# Tuning an antibody against a winged helix-turn-helix domain

An arginine on one of the target's helices pairs with two aspartates of the starting antibody's light chain at once. It belongs to a winged helix-turn-helix domain from Haloferacales, and the binder is an antibody Fv, made of heavy-chain and light-chain variable domains.

Target sequence: MYNPTNRSLGPLSGDAYEILLTAIEPSEGIAPEKALGNLREEGFSDGDAEFAIERLLLRGYLYEVDGELFITERAGSSSE

Starting antibody: VH: EVQLVQSGAEVKKPGESLKISCKGSGYTLTPISIGWVRQMPGKGLEWMGFIFPWLSTTNYAPSFQGQVTISADKSISTAYLQWSSLKASDTAMYYCARSGLDESGRPKVSWGQGTLVTVSS VL: DIQMTQSPSSLSASVGDRVTITCRASQSIGDDLAWYQQKPGKAPKLLIYAADILQSGVPSRFSGSGSGTDFTLTISSLQPEDFATYYCQQLDSAPLTFGQGTKVEIK

Backbone model:
């Protein structure tokens, strides 16, 4: 099973992920415009912010439900 | 297996417009973005740009910015590459590549079969 | 823009040989590196994602390694169907540049 938390993201998406980890509460979604706003506040251009979200979705660090972004839980977290 | 089906080969004259398509068939469970890649005869692969339909955003390589338009129609899973005025130097093979996640959440990139575009007087 | 330099540009090898292809990024890209195989007249095929994640259906003789700026694709025992051109692509930041390719030919 792919486990994104053990991978080394490149600088762009890695920085974006760290910012979003502090902005998104666990188990709660965030609207994409607010996520983009948080990234822009930290110096991302619009293009870089949008690309970083695409990369984080593709790398499995985020997922989307009903138009909101969520932080991905580890696959093994439900095996108690 | 996921298959992307591209529109057929085109023979055009300089100055003509063209819109080629890339339609998804088969399946990645979560398609995310579609990119376009040019391969000039006998040359390597060149990334042209992509579209991220969820945020309705496009990104182009600098040499292709303003030269082509990338668009998508999410309801039929089709992406497009479009020229308003073709040049002979646009003669090449054009591939689409769809990035997404499979059922296990692993990244998957699927390629279309290519569209040969020939532009000659 | 991030430049990707592949080495060698071409190589000749025999079936059963161990083949190593390298790719160097002009700046760190973490592990955001993919490897593709392309045969004449065919679309590229993804072999490895995120530097070392083998795609489903790709033979285990293919492996990838590296992080940061230096990456390697290895074919442990070359097979007849492996004669092709191989490309790396950085996926850290746009433009998502390819290396110039490495042609693997039969000796």
């Amino acid at each position: 099973m792919y486990n994104p938390t053990n991978r080394s993201l490149g600088p762009l998406s890695g920085d974006a992920y760290e910012i979003l980890l502090t902005a998104i509460e666990p188990s709660e979604g965030i609207a994409p415009e607010k996520a983009l706003g948080n990234l822009r506040e930290e110096g991302f251009s619009d293009g870089d912010a949008e690309f970083a979200i695409e990369r984080l979705l593709l790398r499995g660090y985020l997922y989307e439900v009903d138009g909101e972004l969520f932080i991905t839980e580890r696959a093994g977290s439900s095996s108690e | 297996e996921v298959q992307l089906v591209q529109s057929g080969a085109e023979v055009k004259k300089p100055g003509e417009s063209l819109k080629i398509s890339c339609k998804g068939s088969g399946y990645t469970l979560t398609p995310i973005s579609i990119g376009w890649v040019r391969q000039m005869p006998g040359k390597g692969l060149e990334w042209m740009g992509f579209i991220f339909p969820w945020l309705s955003t496009t990104n182009y390589a600098p040499s292709f910015q303003g030269q082509v338009t990338i668009s998508a129609d999410k309801s039929i899973s089709t992406a497009y590459l479009q020229w308003s005025s073709l040049k002979a130097s646009d003669t090449a093979m054009y591939y689409c590549a769809r990035s997404g996640l499979d059922e296990s959440g692993r990244p998957k990139v699927s390629w279309g079969q290519g569209t040969l575009v020939t532009v000659s007087s | 823009d991030i430049q990707m330099t592949q080495s060698p540009s071409s190589l000749s090898a025999s079936v059963g040989d161990r083949v190593t292809i390298t790719c160097r990024a002009s700046q760190s890209i973490g592990d955001d590196l993919a490897w593709y195989q392309q045969k004449p007249g065919k679309a590229p095929k993804l072999l490895i994602y995120a530097a070392d994640i083998l795609q489903s259906g790709v033979p285990s003789r293919f492996s990838g390694s590296g992080s940061g700026t230096d990456f390697t694709l290895t074919i442990s025992s070359l097979q007849p169907e492996d004669f092709a051109t191989y490309y790396c692509q950085q996926l850290d930041s746009a433009p998502l540049t390819f290396g110039q390719g490495t042609k693997v030919e039969i000796k």

All structures and binding changes here are a model's predictions, not experimental observations. Residues are numbered sequentially along each chain, not by an antibody scheme.

That arginine, target Arg59, joins Arg7 and Arg55 in a basic patch facing the light chain. The heavy chain covers target Glu50, Phe51, Glu54, Leu57 and Leu58. Each design is compared with the parent sequence, meaning the best one so far.

## Light-chain A50L

What happens when a small alanine in CDR-L2 becomes leucine? The design scores below the parent sequence. The backbone of light-chain Ala50 hydrogen-bonds to target Arg7, whereas leucine gives up that bond and lies against target Arg59. Light-chain Asp32 gains a salt bridge to target Arg55, but heavy-chain Ile32 loses its packing. The extra bulk may disturb how both chains sit.

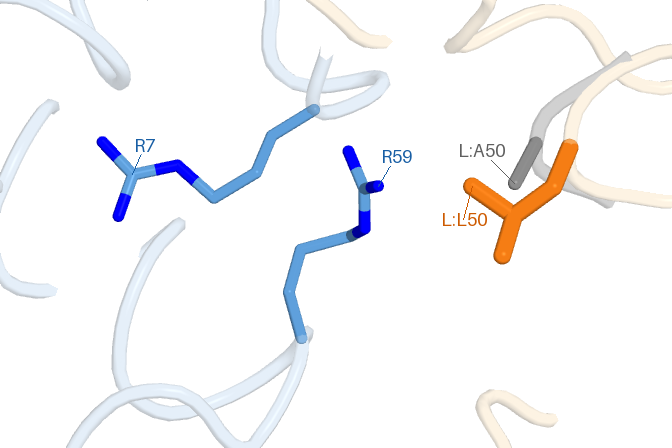
Light-chain A50L, with the old side chain gray, the new one orange, and target Arg7 and Arg59 blue. Each close-up shows one of several predicted models, with close polar atoms joined by dashes; a bond that most other predictions lack is treated as absent in the text.

## Light-chain D92W

How does tryptophan fare in place of this CDR-L3 aspartate? It is predicted to bind more weakly. Light-chain Asp92 rests against target Gly10, while the tryptophan only grazes target Phe51. The antibody shifts, bringing CDR-H3 to target Tyr2 and taking heavy-chain Phe52 off target Ile53 and Leu57. The large ring probably fits poorly in the original arrangement.

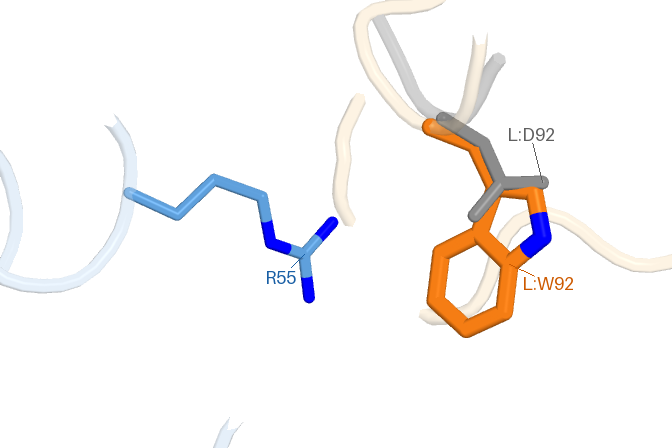
Light-chain D92W near target Arg55, with the old binder laid onto the new pose.

## Light-chain G30F

What does phenylalanine do at a glycine position in CDR-L1? The calculation strongly disfavors it. Light-chain Gly30 skims the target loop from Ser8 to Pro11. The new ring does contact target Gly10 and Pro11, but light-chain Asp31 and Asp32 lose their hydrogen bonds to that loop's backbone. Glycine may allow a close approach that a ring obstructs.

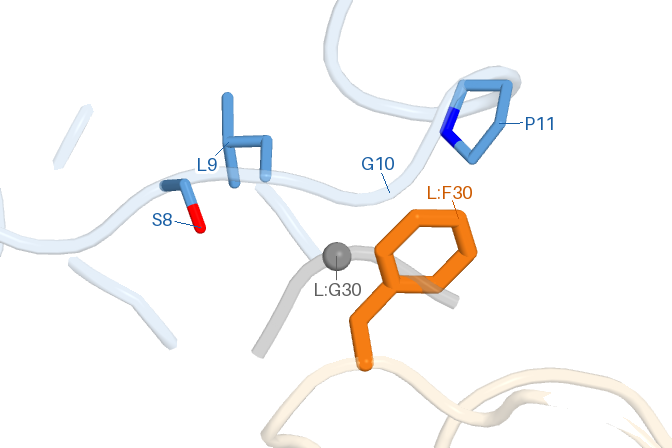
Light-chain G30F beside target Ser8, Leu9, Gly10 and Pro11.

## Heavy-chain P31L + light-chain D32E

What follows from changing the first loop of each chain? This design scores above the parent sequence, and both mutations are carried forward. Heavy-chain Pro31 has no lasting contact, whereas leucine reaches a nonpolar patch of target Pro32, Leu57 and Leu69. Next door, heavy-chain Thr30 gains hydrogen bonds to target Glu64.

Light-chain Glu32, one methylene longer than aspartate, drops the bond to the target Gly10 backbone but forms salt bridges with target Arg55 as well as Arg59. Either mutation could account for the gain.

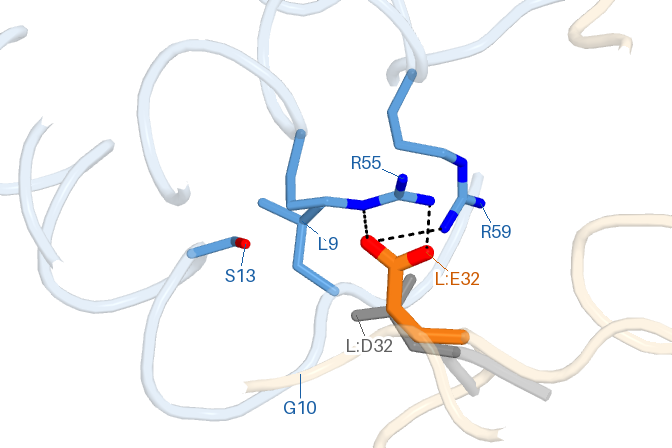
Light-chain D32E with target Gly10, Ser13, Arg55 and Arg59.

## Heavy-chain L31Y + I32N

How does a more polar CDR-H1 compare? It scores level with the parent sequence, which stays. Heavy-chain Tyr31 keeps leucine's contacts with target Pro32 and Leu69, trades Leu57 for Glu64, and hydrogen-bonds to the Gly67 backbone. Heavy-chain Asn32 replaces packing against target Glu54 and Leu58 with a hydrogen bond to Glu54. The new bonds may only repay the cost of taking polar groups out of water.

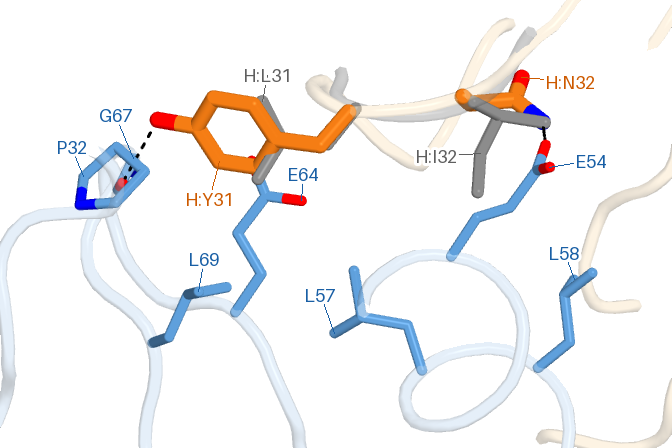
Heavy-chain L31Y + I32N among target Pro32, Glu54, Glu64, Gly67 and Leu69.

## Heavy-chain L29Y

Does tyrosine earlier in CDR-H1 make a difference? Predicted binding is about the same, and the mutation is not kept. Heavy-chain Leu29 only brushes the target, while tyrosine settles against target Leu57, Tyr63 and Glu64. Covering more surface here brings no evident benefit.

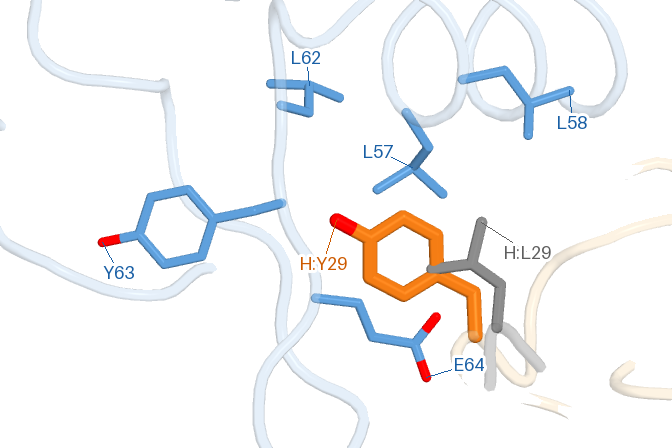
Heavy-chain L29Y near target Leu57, Tyr63 and Glu64.

## Heavy-chain T57H

What if histidine replaces this CDR-H2 threonine? The calculation has no clear preference, so threonine stays. Both side chains touch target Glu50 and hydrogen-bond to it, and histidine also reaches target Asp46. The shared bond suggests that they do much the same job.

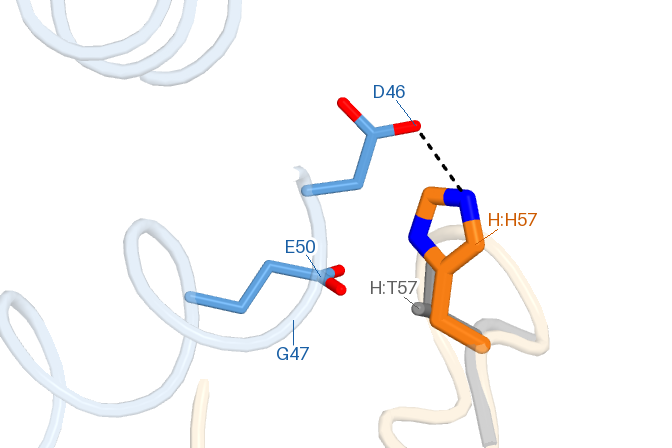
Heavy-chain T57H beside target Asp46, Gly47 and Glu50.

## Heavy-chain I32R + G105Y

What do arginine in CDR-H1 and tyrosine in CDR-H3 do together? The design scores about even with the parent sequence, and neither is retained. Heavy-chain Ile32 sits against target Glu54 and Leu58, but arginine hardly meets them and forms no salt bridge despite the nearby acid. Heavy-chain position 105 makes no stable contact as glycine or tyrosine.

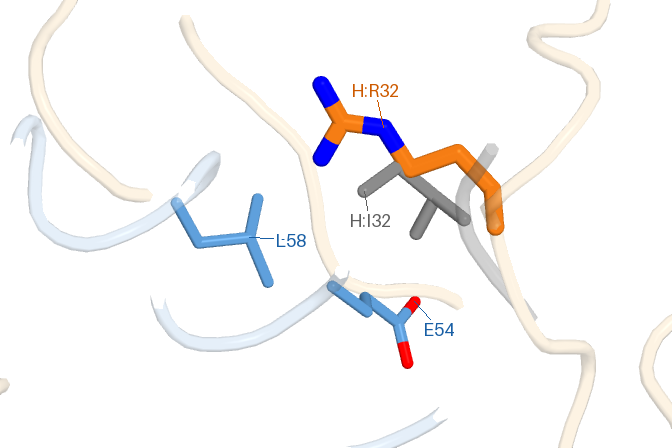
Heavy-chain I32R with target Glu54 and Leu58.

## Heavy-chain I32S + G100S

How do two serines, in CDR-H1 and CDR-H3, fare? The design is predicted to bind more tightly and becomes the parent sequence. Heavy-chain Ser32 gives up isoleucine's packing and only grazes target Glu54, while heavy-chain position 100 remains marginal to target Leu58. Heavy-chain Leu31 moves from target Pro32, Leu57 and Leu69 to Glu50 and Ile53. The serines' own contacts do not explain the gain, though a resettling of CDR-H1 might.

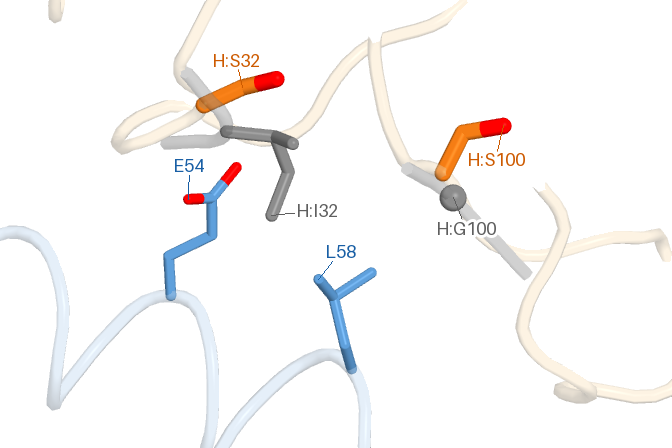
Heavy-chain I32S + G100S near target Glu54 and Leu58.

## Heavy-chain S32P

What happens if the new CDR-H1 serine becomes proline? The calculation disfavors the change. Either residue makes only glancing contact with target Glu54, but the heavy-chain neighbors suffer: Leu29 loses its packing and Thr30 its backbone hydrogen bond with target Glu64, and Leu31 leaves target Glu50. Proline restricts the backbone, which plausibly distorts the loop.

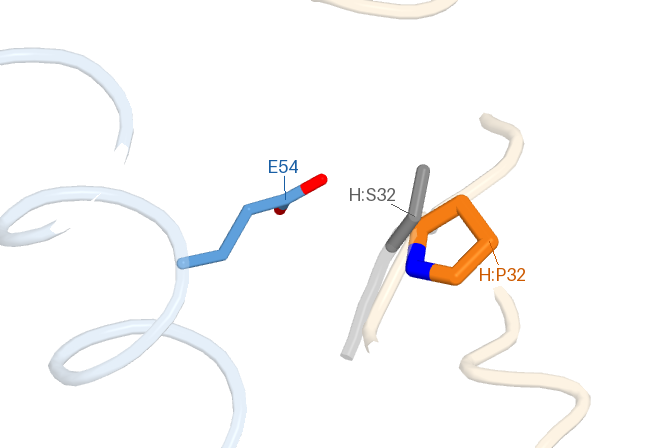
Heavy-chain S32P beside target Glu54.

## Heavy-chain S100M + light-chain L91W

What comes of enlarging a residue in each chain's third loop? The pair scores below the parent sequence. Heavy-chain Met100, like serine, scarcely reaches target Leu58. Light-chain Trp91 still lies against target Arg55 but lacks leucine's backbone hydrogen bond to it, and light-chain Tyr49 loses its bond to the same arginine. Crowding there is a reasonable guess, although the mutations are not tested separately.

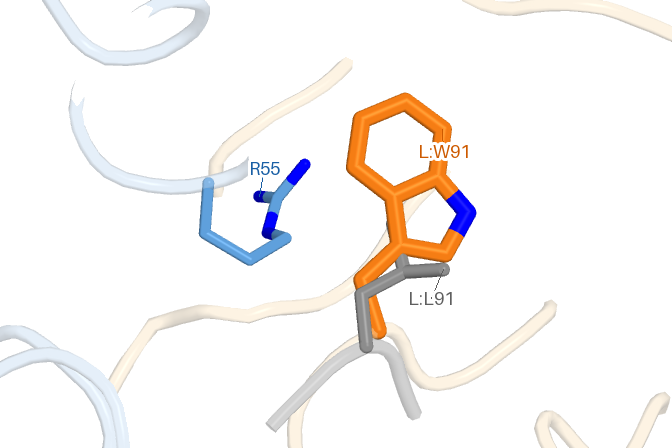
Light-chain L91W with target Arg55.

## Heavy-chain L55D

How does aspartate compare with leucine in CDR-H2? It is favored by the calculation and joins the parent sequence. Heavy-chain Leu55 makes only faint contact with target Leu36 and Glu50. Aspartate puts a negative charge near that glutamate, which would ordinarily be repulsive, so the contacts do not explain this result.

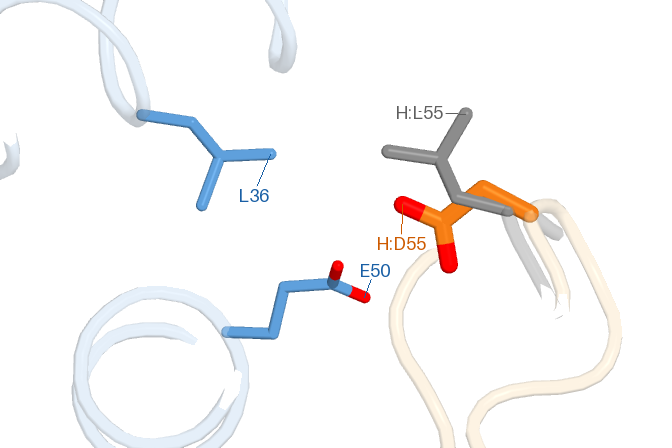
Heavy-chain L55D near target Leu36 and Glu50.

## Heavy-chain P107A

Does exchanging a CDR-H3 proline for alanine matter? The two score about alike, and proline remains. Alanine rests against target Leu58, which the proline only brushes, but this small added contact appears to count for little.

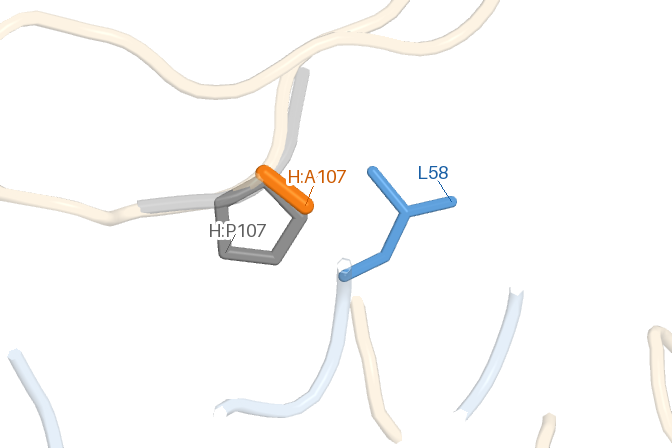
Heavy-chain P107A beside target Leu58.

## Heavy-chain D55F + light-chain S28G

What about phenylalanine in CDR-H2 with glycine in CDR-L1? Predicted binding is essentially unchanged, and the parent sequence stands. Heavy-chain Phe55 removes the like-charge pairing and contacts target Glu33, Leu36 and Glu50, but heavy-chain Trp54 loses the first two of these. One ring may simply be taking over from another. Light-chain position 28 grazes target Pro11 either way.

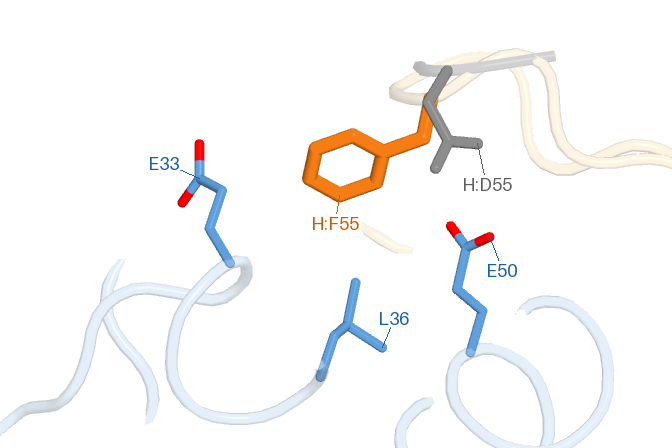
Heavy-chain D55F with target Glu33, Leu36 and Glu50.

## Heavy-chain S100W + light-chain D31W

How does the antibody respond to a new tryptophan in each chain? It scores on a par with the parent sequence, so neither is adopted. Heavy-chain Trp100 remains at the fringe of target Leu58. Light-chain Trp31 exchanges salt bridges to target Arg7 and Arg59, and a backbone bond to Ser8, for packing against Arg7 and Ser8. Light-chain Glu32 gains hydrogen bonds to target Gly10 and Ser13, which may help compensate.

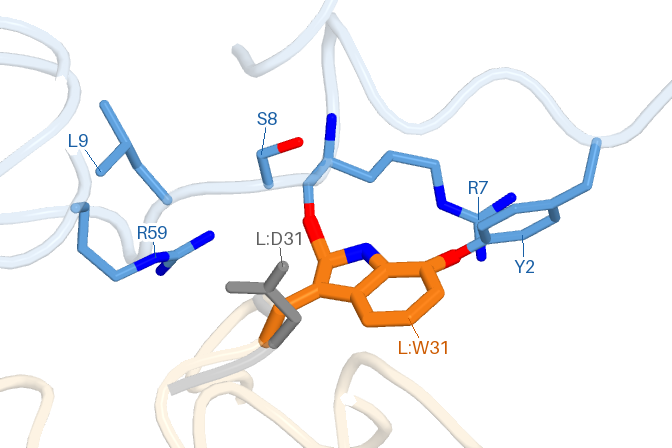
Light-chain D31W among target Arg7, Ser8 and Arg59.

## Heavy-chain T30I + S33M

What if two hydroxyl side chains in CDR-H1 turn nonpolar? The calculation rates the design about equal, and the parent sequence is kept. Heavy-chain positions 30 and 33 lose their side-chain hydrogen bonds to target Glu64 and Glu54, respectively, but keep their backbone bonds. Isoleucine now contacts target Pro32 and Glu64, and methionine target Phe51 and Glu54, apparently an even trade.

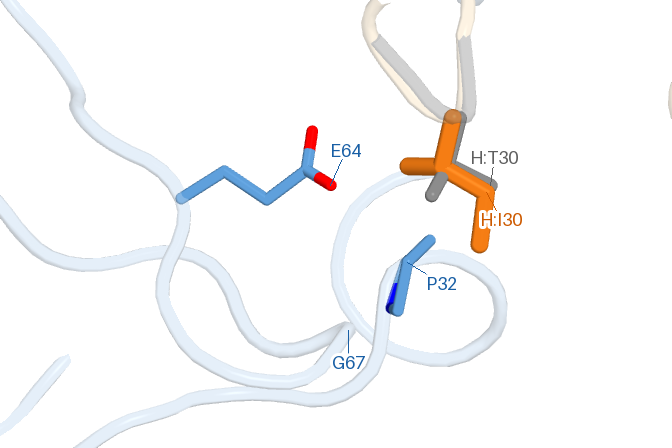
Heavy-chain T30I near target Pro32, Glu64 and Gly67.

## Heavy-chain D55L + light-chain E32D

What does restoring two starting residues do? The design is predicted to bind more weakly. Heavy-chain Leu55 lies against target Glu50, while heavy-chain Thr57 loses its packing there. Light-chain Asp32 keeps salt bridges to target Arg55 and Arg59 but lacks glutamate's packing along Arg59. The result agrees with the earlier preference for aspartate over leucine at heavy-chain position 55, leaving the light-chain share uncertain.

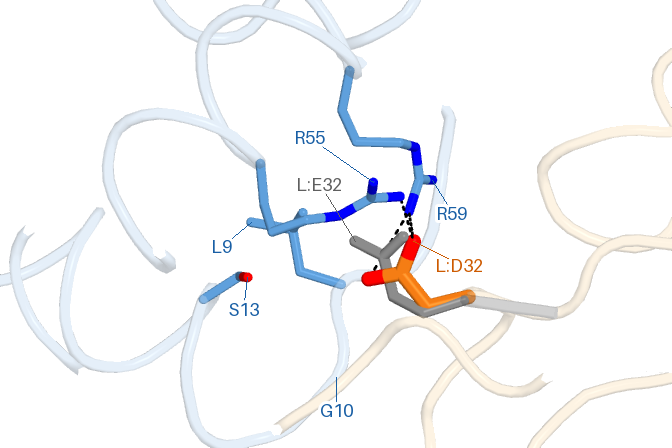
Light-chain E32D with target Gly10, Ser13, Arg55 and Arg59.

## Heavy-chain F52H + light-chain D92Q

How do histidine in CDR-H2 and glutamine in CDR-L3 fare? They score far below the parent sequence. Beforehand, heavy-chain Phe52 nestles against target Glu50, Phe51 and Glu54, and light-chain Asp92 touches target Gly10 and hydrogen-bonds to the Leu12 backbone. The mutated antibody cannot be placed reliably on the target, so its contacts are unknown and neither mutation can be singled out.

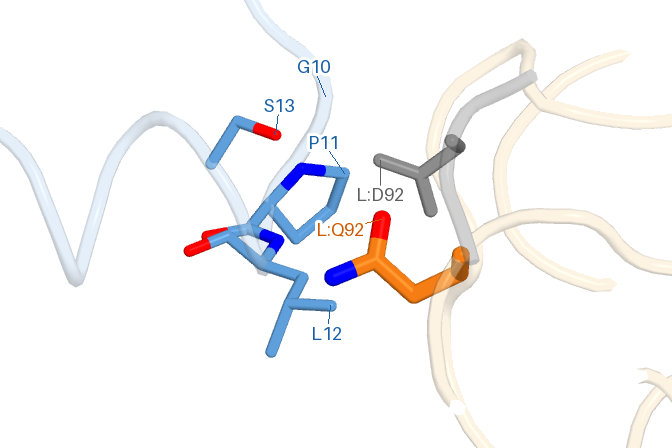
Light-chain D92Q beside target Gly10, Pro11, Leu12 and Ser13.

## What this target wants from a binder

The best design carries heavy-chain P31L + I32S + L55D + G100S and light-chain D32E. It scores far above the start, and its interface is modelled with confidence.

Final antibody: VH: EVQLVQSGAEVKKPGESLKISCKGSGYTLTLSSIGWVRQMPGKGLEWMGFIFPWDSTTNYAPSFQGQVTISADKSISTAYLQWSSLKASDTAMYYCARSSLDESGRPKVSWGQGTLVTVSS VL: DIQMTQSPSSLSASVGDRVTITCRASQSIGDELAWYQQKPGKAPKLLIYAADILQSGVPSRFSGSGSGTDFTLTISSLQPEDFATYYCQQLDSAPLTFGQGTKVEIK

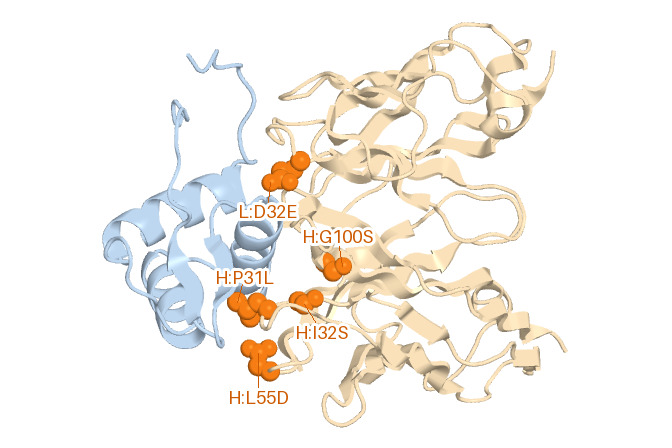
The whole final complex, with the target pale blue, the binder pale orange and side chains that differ from the start as orange spheres.

The predictions favor an acidic light-chain surface facing the target's arginines. Light-chain Glu32 bridges target Arg55 and Arg59, while light-chain Asp31 and Asp52 meet target Arg7, although tryptophan can replace the former in one paired design. They also favor keeping light-chain Gly30, Ala50, Leu91 and Asp92. Designs with bulkier residues there all score lower, often with hydrogen bonds to backbone atoms lost.

On the heavy chain, the favored design places aromatic Phe50 and Phe52 against target Phe51, and nonpolar heavy-chain Leu31 and Leu101 against target Ile53 and Leu58. Heavy-chain Thr30, Ser33 and Thr57 hydrogen-bond to target Glu64, Glu54 and Glu50, and tolerate replacements that keep a bond to those partners. The calculation prefers serine to proline at heavy-chain position 32, and aspartate to leucine at 55.

Above all, the predictions argue against adding bulk merely to gain contact: no design that introduces a large aromatic side chain scores above its parent sequence.